Target, L-threonylcarbamoyladenylate synthase from Bacteroidota (possibly one domain): MLKILTQKNFLKTSLMPTKVYSKKLLSKELNTLIDDLNNGGIIIYPTETIWAIGCKSTLKKSVERIYSIKNRSETSPFINIIDSYLNISKYVHNIDSEIIRIAREIDNPPTVIYPNCKKEFNYLSNAKNEIAFRVTPNKQIIEIINELNAPLISTSANISGDDFPTDFNNISSSILNAVDVILKFEIESSGKPSSIMKIKNGEIEYLRK

Starting binder, a 65-residue minibinder: MEEIRKYLKENAPKSIAEEVLEYIEKAKKKDPKIRKEKAEIVINYLRDQGLPNERIFERIREVLK

The predicted pose of the binder on its target:
């Protein structure tokens, strides 16, 4: 296990120096970040919840790199951060409009599990063909996703089984050295993971509050 | 675009109207292939929200053409 993870991380991150963006540098070089993500770049970035590892969700090999970095079972899917409820239909069939109507009214945007993931995205789904989305309210992250025209993977910035970091300085060096890009700036955040829910027949089933 | 805005303000919940209008404004800045895709996304979303209107759908396609 450790050798396989180390070999995968070595192939990508050891060949390229990690790029670090301040908020000011990102505003000037957004296209460079988008190019890196389109080429399979793995990023550490702030979210409205906690510090996350991500990549362009539609790049299967990049998603597989994150599983390796985290030493996480591929049976435990990641959350997908997206810029609009409207864009979720690109990834799932037959969205129940009640799900979206309920989800948008929740103050702290929830992670919602949607059924009927499209076949081409089944590497993002669980065994029941369900995919998790959170619609971010953060303008910086929305801009990245909009320019990327695809969701961002979101998973806590820690090795699976370890505590999630409370702030940037608590992110382990093994995680920092494994990624290609770091968006190193603060945004407004809750400091805790989002709620996770399913919505069926107008009723909320919390998997995590 | 005025016709789309008027329709949504008169027929949709405020949150849906604001989301759709913002989505269209962002989509207008994209390449033609992406604009066409996003037009169909908006149209299908409006149908799913119980807001079918074929004249408005054609206006959305025109704006994002």
């Amino acid at each position: 296990m450790l050798k396989i993870l180390t070999q995968k991380n070595f192939l990508k991150t050891s060949l390229m120096p990690t790029k670090v963006y301040s908020k000011k540098l990102l505003s000037k070089e957004l296209n460079t970040l988008i190019d890196d993500l389109n080429n399979g770049g793995i990023i550490i970035y702030p979210t409205e919840t906690i510090w996350a590892i991500g990549c362009k969700s539609t790049l299967k090999k990049s998603v597989e790199r994150i599983y390796s970095i985290k030493n996480r079972s591929e049976t435990s899917p990641f959350i997908n951060i997206i810029d609009s409820y409207l864009n979720i239909s690109k990834y799932v069939h037959n969205i129940d409009s009640e799900i979206i109507r309920i989800a948008r009214e929740i103050d702290n945007p929830p992670t919602v599990i949607y059924p009927n993931c499209k076949k081409e995205f089944n590497y993002l789904s669980n065994a029941k063909n369900e995919i998790a989305f959170r619609v971010t309210p953060n303008k910086q992250i929305i801009e990245i996703i909009n320019e990327l025209n695809a969701p961002l993977i979101s998973t806590s910035a820690n090795i699976s089984g370890d505590d999630f970091p409370t702030d940037f300085n608590n992110i382990s060096s093994s995680i920092l050295n494994a990624v290609d890009v770091i968006l190193k700036f603060e945004i407004e955040s809750s400091g805790k993971p989002s709620s996770i829910m399913k919505i069926k027949n107008g009723e909320i089933e919390y998997l995590r509050k | 675009m005025e016709e789309i805005r008027k329709y949504l303000k008169e027929n949709a919940p405020k949150s849906i109207a604001e989301e759709v209008l913002e989505y269209i404004e962002k989509a207008k800045k994209k390449d033609p292939k992406i604009r066409k895709e996003k037009a169909e996304i908006v149209i299908n979303y409006l149908r799913d929200q119980g807001l079918p209107n074929e004249r408005i759908f054609e206006r959305i396609r025109e704006v994002l053409k």

The site spans the target's Ser84 to Arg104, together with a patch around Asn146. The binder's second helix lays Glu19 and Tyr23 against target Leu86, its third helix adds Ile41 and Tyr45, and Lys30, in the loop between them, reaches target Asn146. All structures and effects described here are computed predictions, and no binding has been measured.

## Candidate 1: E19F

Relative to the starting design, E19F is predicted to disfavor complex formation. The binder's Glu19 forms a salt bridge with target Arg104 and a hydrogen bond to the Tyr85 backbone. Phenylalanine rests against Leu86 and Arg104 but can make neither polar interaction, which probably explains the loss.

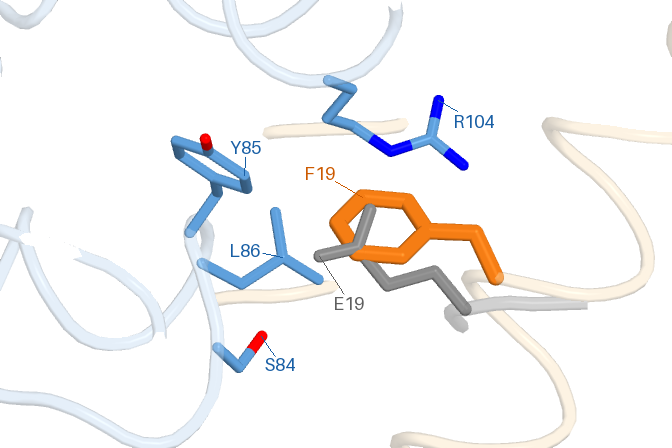
E19F beside target Tyr85, Leu86 and Arg104, with the old side chain gray, the new one orange and target residues blue. Throughout, dashed lines are the polar contacts of just the one model drawn; the description keeps to bonds found in a majority of the models.

## Candidate 2: Y23T + K38N + Y45M

Much weaker binding is computed for Y23T + K38N + Y45M. The binder cannot be placed reliably. Its Tyr23 covers target Ser84, Leu86 and Asn87, and its Tyr45 also lies on Leu86, whereas Lys38 is peripheral. Removing both rings plausibly strips the interface's center, though the three effects cannot be separated.

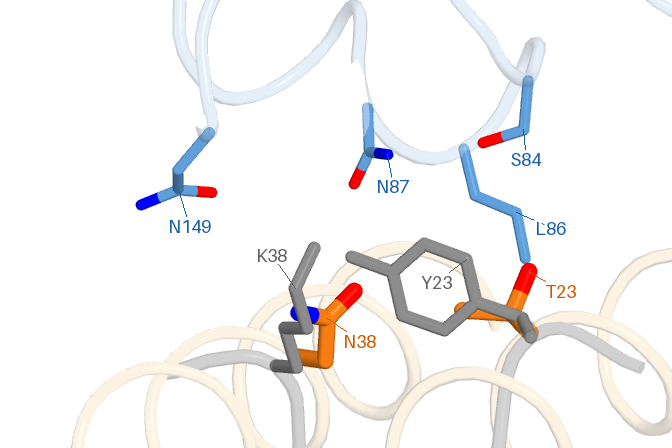
Y23T and K38N with target Ser84, Leu86, Asn87 and Asn149.

## Candidate 3: E19L + V20A + E37D

After E19L + V20A + E37D, the modelled binder holds the target far more loosely. No dependable pose emerges. Leucine cannot pair with target Arg104, and the other mutations shorten side chains that only graze the target, so the lost charge is one possible cause.

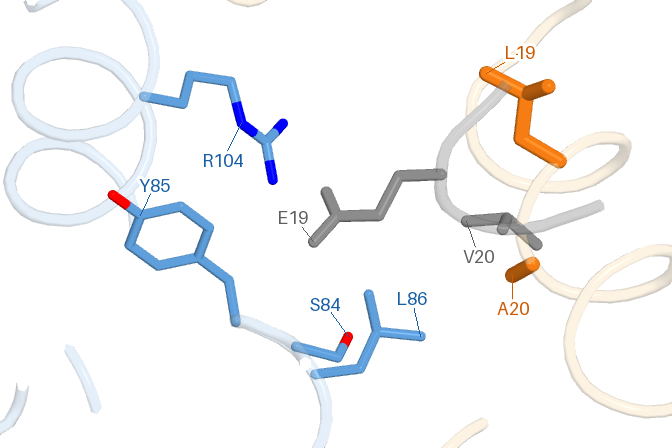
E19L and V20A, laid onto the earlier pose, near target Tyr85, Leu86 and Arg104.

## Candidate 4: Y45E

In the prediction, Y45E severely compromises binding. Glutamate still touches target Leu86 and turns the tyrosine's hydrogen bond with Arg104 into a salt bridge. That apparently cannot repay the cost of replacing a broad ring with a charge beside a hydrophobic residue.

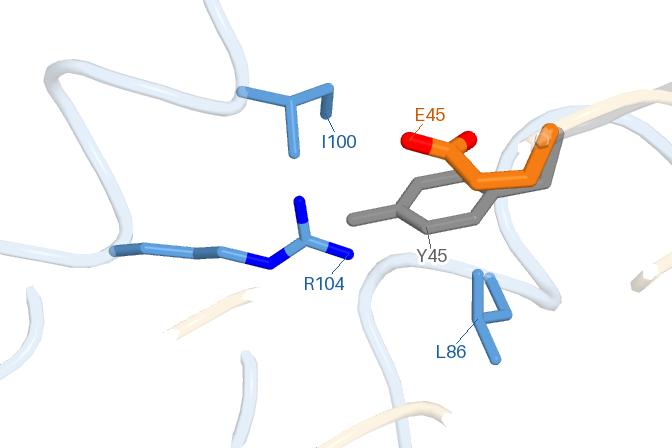
Y45E with target Leu86, Ile100 and Arg104.

## Candidate 5: K30E

Compared with the starting design, K30E is expected to strongly disfavor the complex. Glutamate retains a hydrogen bond to target Asn146 but gives up the lysine's packing and backbone bond there. Despite new packing elsewhere, binder Ile41 also leaves target Leu86. Repulsion from the target's nearby Glu147 may contribute.

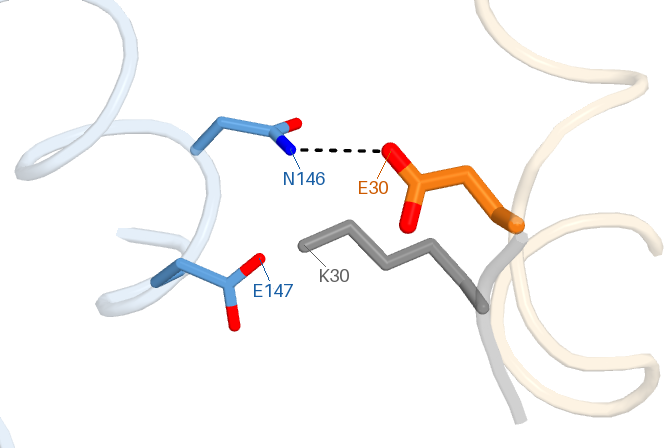
K30E with target Asn146 and Glu147.

## Candidate 6: E37K

For E37K, the computed binding is much weaker. The binder's Glu37 only brushes target Lys90 and Asn149, so its contacts do not explain why the mutant has no credible pose. A positive charge facing Lys90 may be responsible.

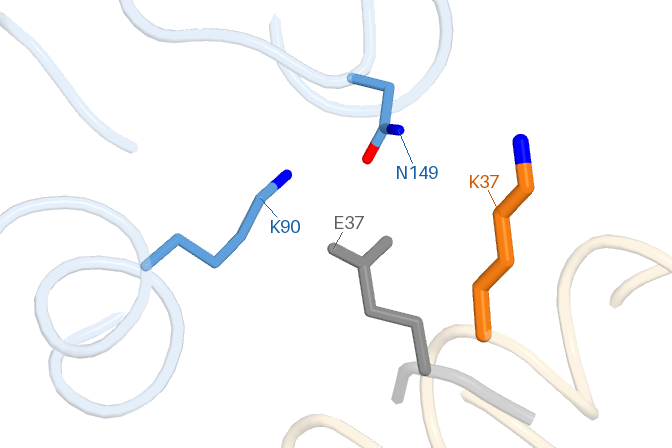
E37K with target Lys90 and Asn149.

## Candidate 7: E19M + K26L + K38H

With E19M + K26L + K38H, the binder's predicted grip is far looser. Methionine lies against target Leu86, Ile100 and Arg104, while the other two positions stay marginal. New hydrogen bonds to target Asn149 and Ser97 do not compensate. No mutation is isolated here, but an uncharged residue 19 again accompanies a decline.

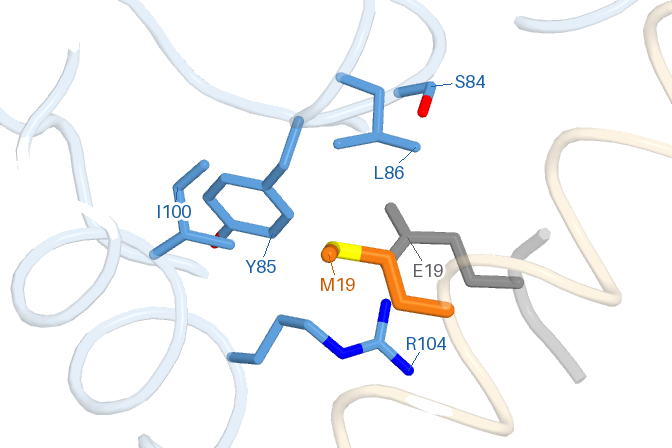
E19M with target Tyr85, Leu86, Ile100 and Arg104.

## Candidate 8: Y45F

Y45F appears to boost predicted binding, and this candidate becomes the current lead. Without its hydroxyl, the ring loses the hydrogen bond to target Arg104 but packs against Ile100 as well as Leu86, suggesting that this spot prefers a nonpolar aromatic group.

The surrounding contacts also rearrange. Binder Ser15 and Ile16 settle against target Arg101 and Ser97, and binder Glu18 pairs with Arg104. Binder Glu19 and Lys30 lose their bonds to the target backbone, and Glu19 leaves Leu86.

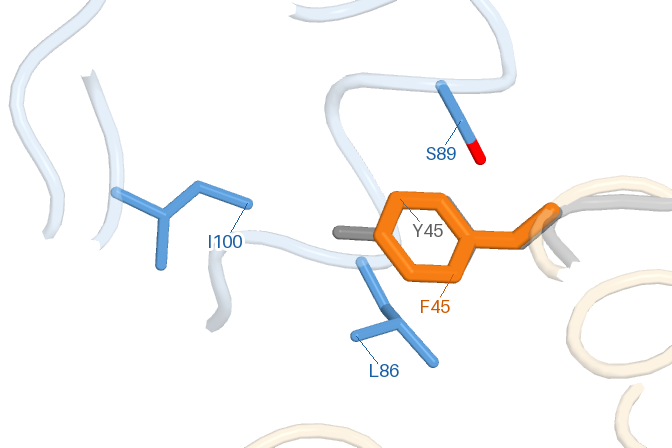
Y45F, with the old binder laid onto the new pose, near target Leu86, Ser89 and Ile100.

## Candidate 9: D48E

Relative to the current lead, D48E is predicted to favor complex formation, and it is carried forward. The aspartate now hardly reaches target Asn94. Glutamate, one methylene longer, packs against His93 and Asn94 and hydrogen-bonds to the Asn94 backbone, so reach seems to be the advantage. Binder Glu37 also gains a salt bridge with target Lys90.

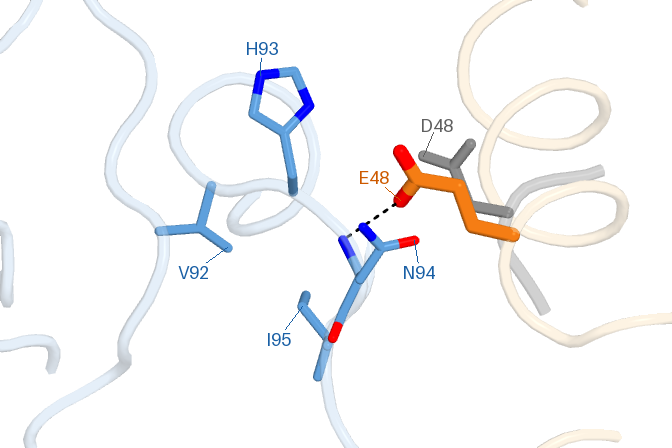
D48E beside the target loop from Val92 to Ile95.

## Candidate 10: I34R

Essentially unaltered binding is computed for I34R, and the current lead stands. Isoleucine only skims target Asn149, whereas arginine packs against it and hydrogen-bonds to the backbones of Asn146 and Glu147. However, binder Lys30 loses its bond to Asn146, which may cancel the gain.

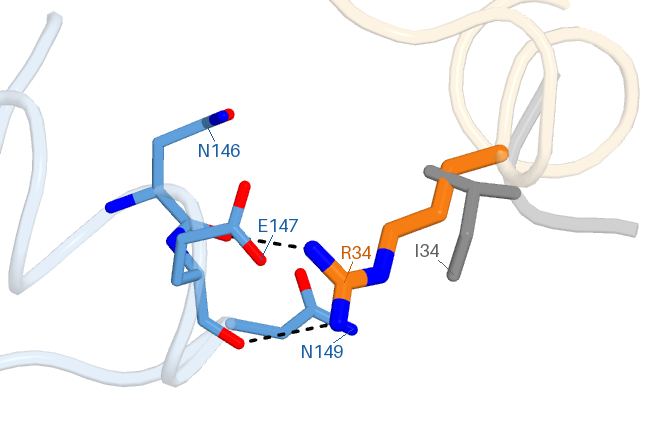
I34R with target Asn146, Glu147 and Asn149.

## Candidate 11: V20T + K30R + I34R

After V20T + K30R + I34R, the binder is expected to hold on more tightly, and all three mutations join the current lead. Binder Thr20 packs on target Leu86 as valine does, and Arg34 repeats its backbone bonds. This time residue 30 keeps both its hydrogen bond to target Asn146 and its salt bridge with Glu147.

The two arginines may share this patch better than a lysine and an arginine, although threonine's contribution is unresolved. The gain comes despite losing the salt bridge to target Lys90 and binder Glu19's contact with target Ile100.

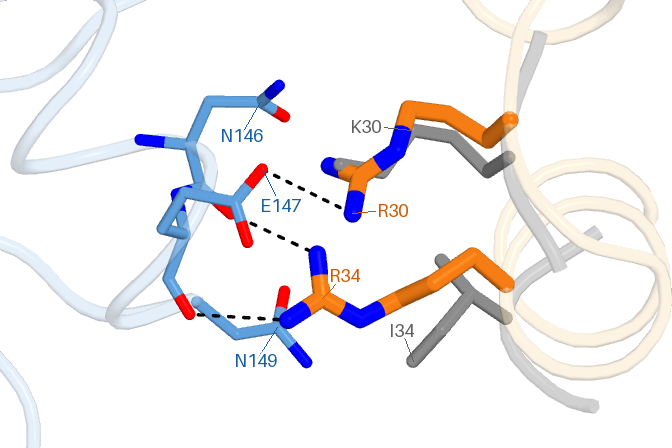
K30R and I34R with target Asn146, Glu147 and Asn149.

## Candidate 12: Q49S

As modelled, Q49S badly compromises binding. The binder's Gln49 hydrogen-bonds to the backbone of target Ile95, and serine, presumably too short, makes no lasting contact. Additional salt bridges to target Arg104 and Lys90 do not make up the difference.

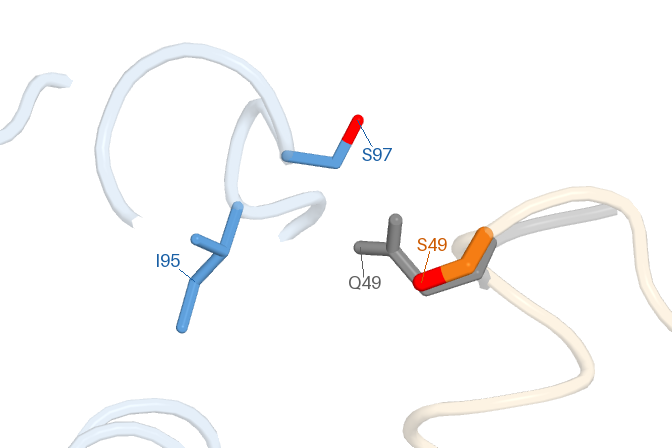
Q49S with target Ile95 and Ser97.

## Candidate 13: I41M

Against the current lead, I41M is predicted to disfavor the complex. Both side chains rest on target Lys90, so the contacts offer no explanation. The more flexible methionine may cost more to immobilize than the branched isoleucine.

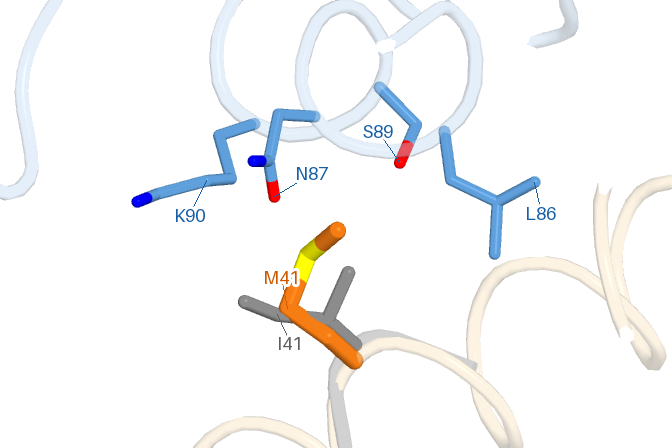
I41M with target Leu86, Asn87, Ser89 and Lys90.

## Candidate 14: I16Q

The computation gives much weaker binding for I16Q. Isoleucine packs against target Ser97, but glutamine finds no steady partner and the pose shifts. Binder Ser15 and Glu19 stop packing on target Arg104, and binder Tyr23 leaves target Ser84. The isoleucine therefore seems to help seat the whole second helix.

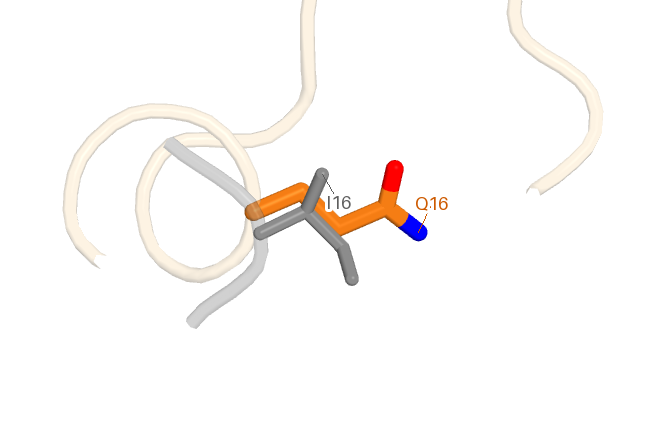
I16Q, with the old binder laid onto the new pose and no target residue close enough to be drawn.

## Candidate 15: R30E + V42L + E48R

Following R30E + V42L + E48R, the predicted hold is far looser than the current lead's. Binder Glu30 still bonds to target Asn146 but cannot pair with Glu147, and binder Arg34 loses its bond to the Glu147 backbone. Binder Arg48 exchanges the contacts with target Asn94 for a backbone bond to His93, while Leu42 adds packing on target Leu86. Blame cannot be apportioned, though the result echoes K30E.

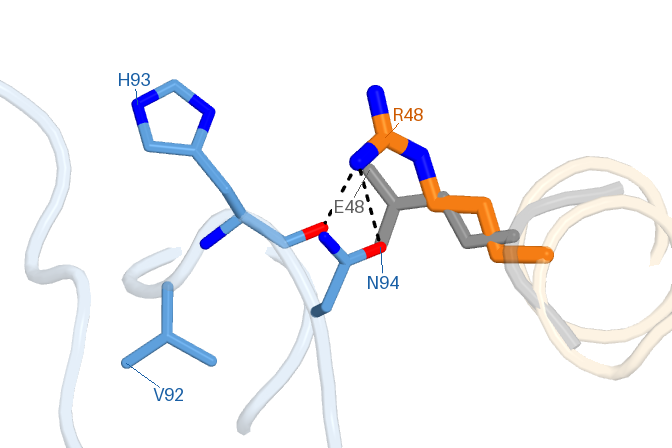
E48R with target Val92, His93 and Asn94.

## The resulting design

Candidate 11 is the best overall, combining V20T + K30R + I34R + Y45F + D48E. It has a confidently modelled interface and is predicted to bind far better than the starting design.

Final binder: MEEIRKYLKENAPKSIAEETLEYIEKAKKRDPKRRKEKAEIVINFLREQGLPNERIFERIREVLK

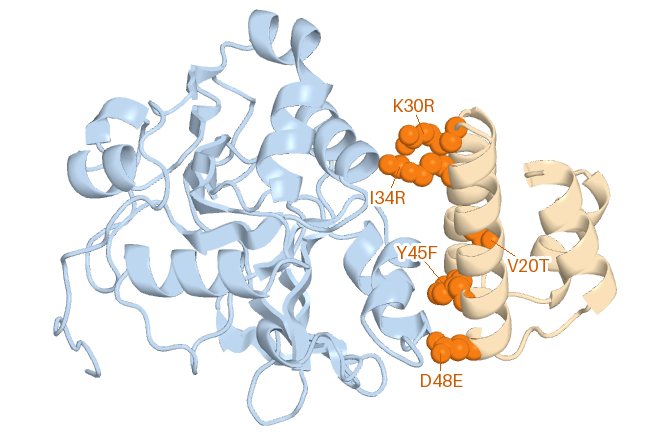
The whole final complex, with the target pale blue, the binder pale orange and side chains that differ from the start as orange spheres.

## What the target asks of a binder

The predictions favor an aromatic center over target Leu86, with binder Tyr23 also bonding to Asn87 and binder Phe45 extending to Ile100. Branched nonpolar side chains are preferred on either side, with binder Ile16 against target Ser97 and Ile41 against target Lys90.

Around this center, they favor complementary charge and sufficient reach. Binder Glu18 and Glu19 meet target Arg104, while arginines at 30 and 34, adopted together with Thr20, engage target Asn146, Glu147 and Asn149. Binder Glu48 and Gln49 are long enough to bond to the target backbone at Asn94 and Ile95.

The changes to avoid in the binder, on the same predictions, are a hydrophobic residue at 19, glutamate at 30 or 45, lysine at 37, glutamine at 16, methionine at 41 and a short side chain at 49. An added salt bridge is no assurance of better predicted binding when it costs central packing or a backbone hydrogen bond.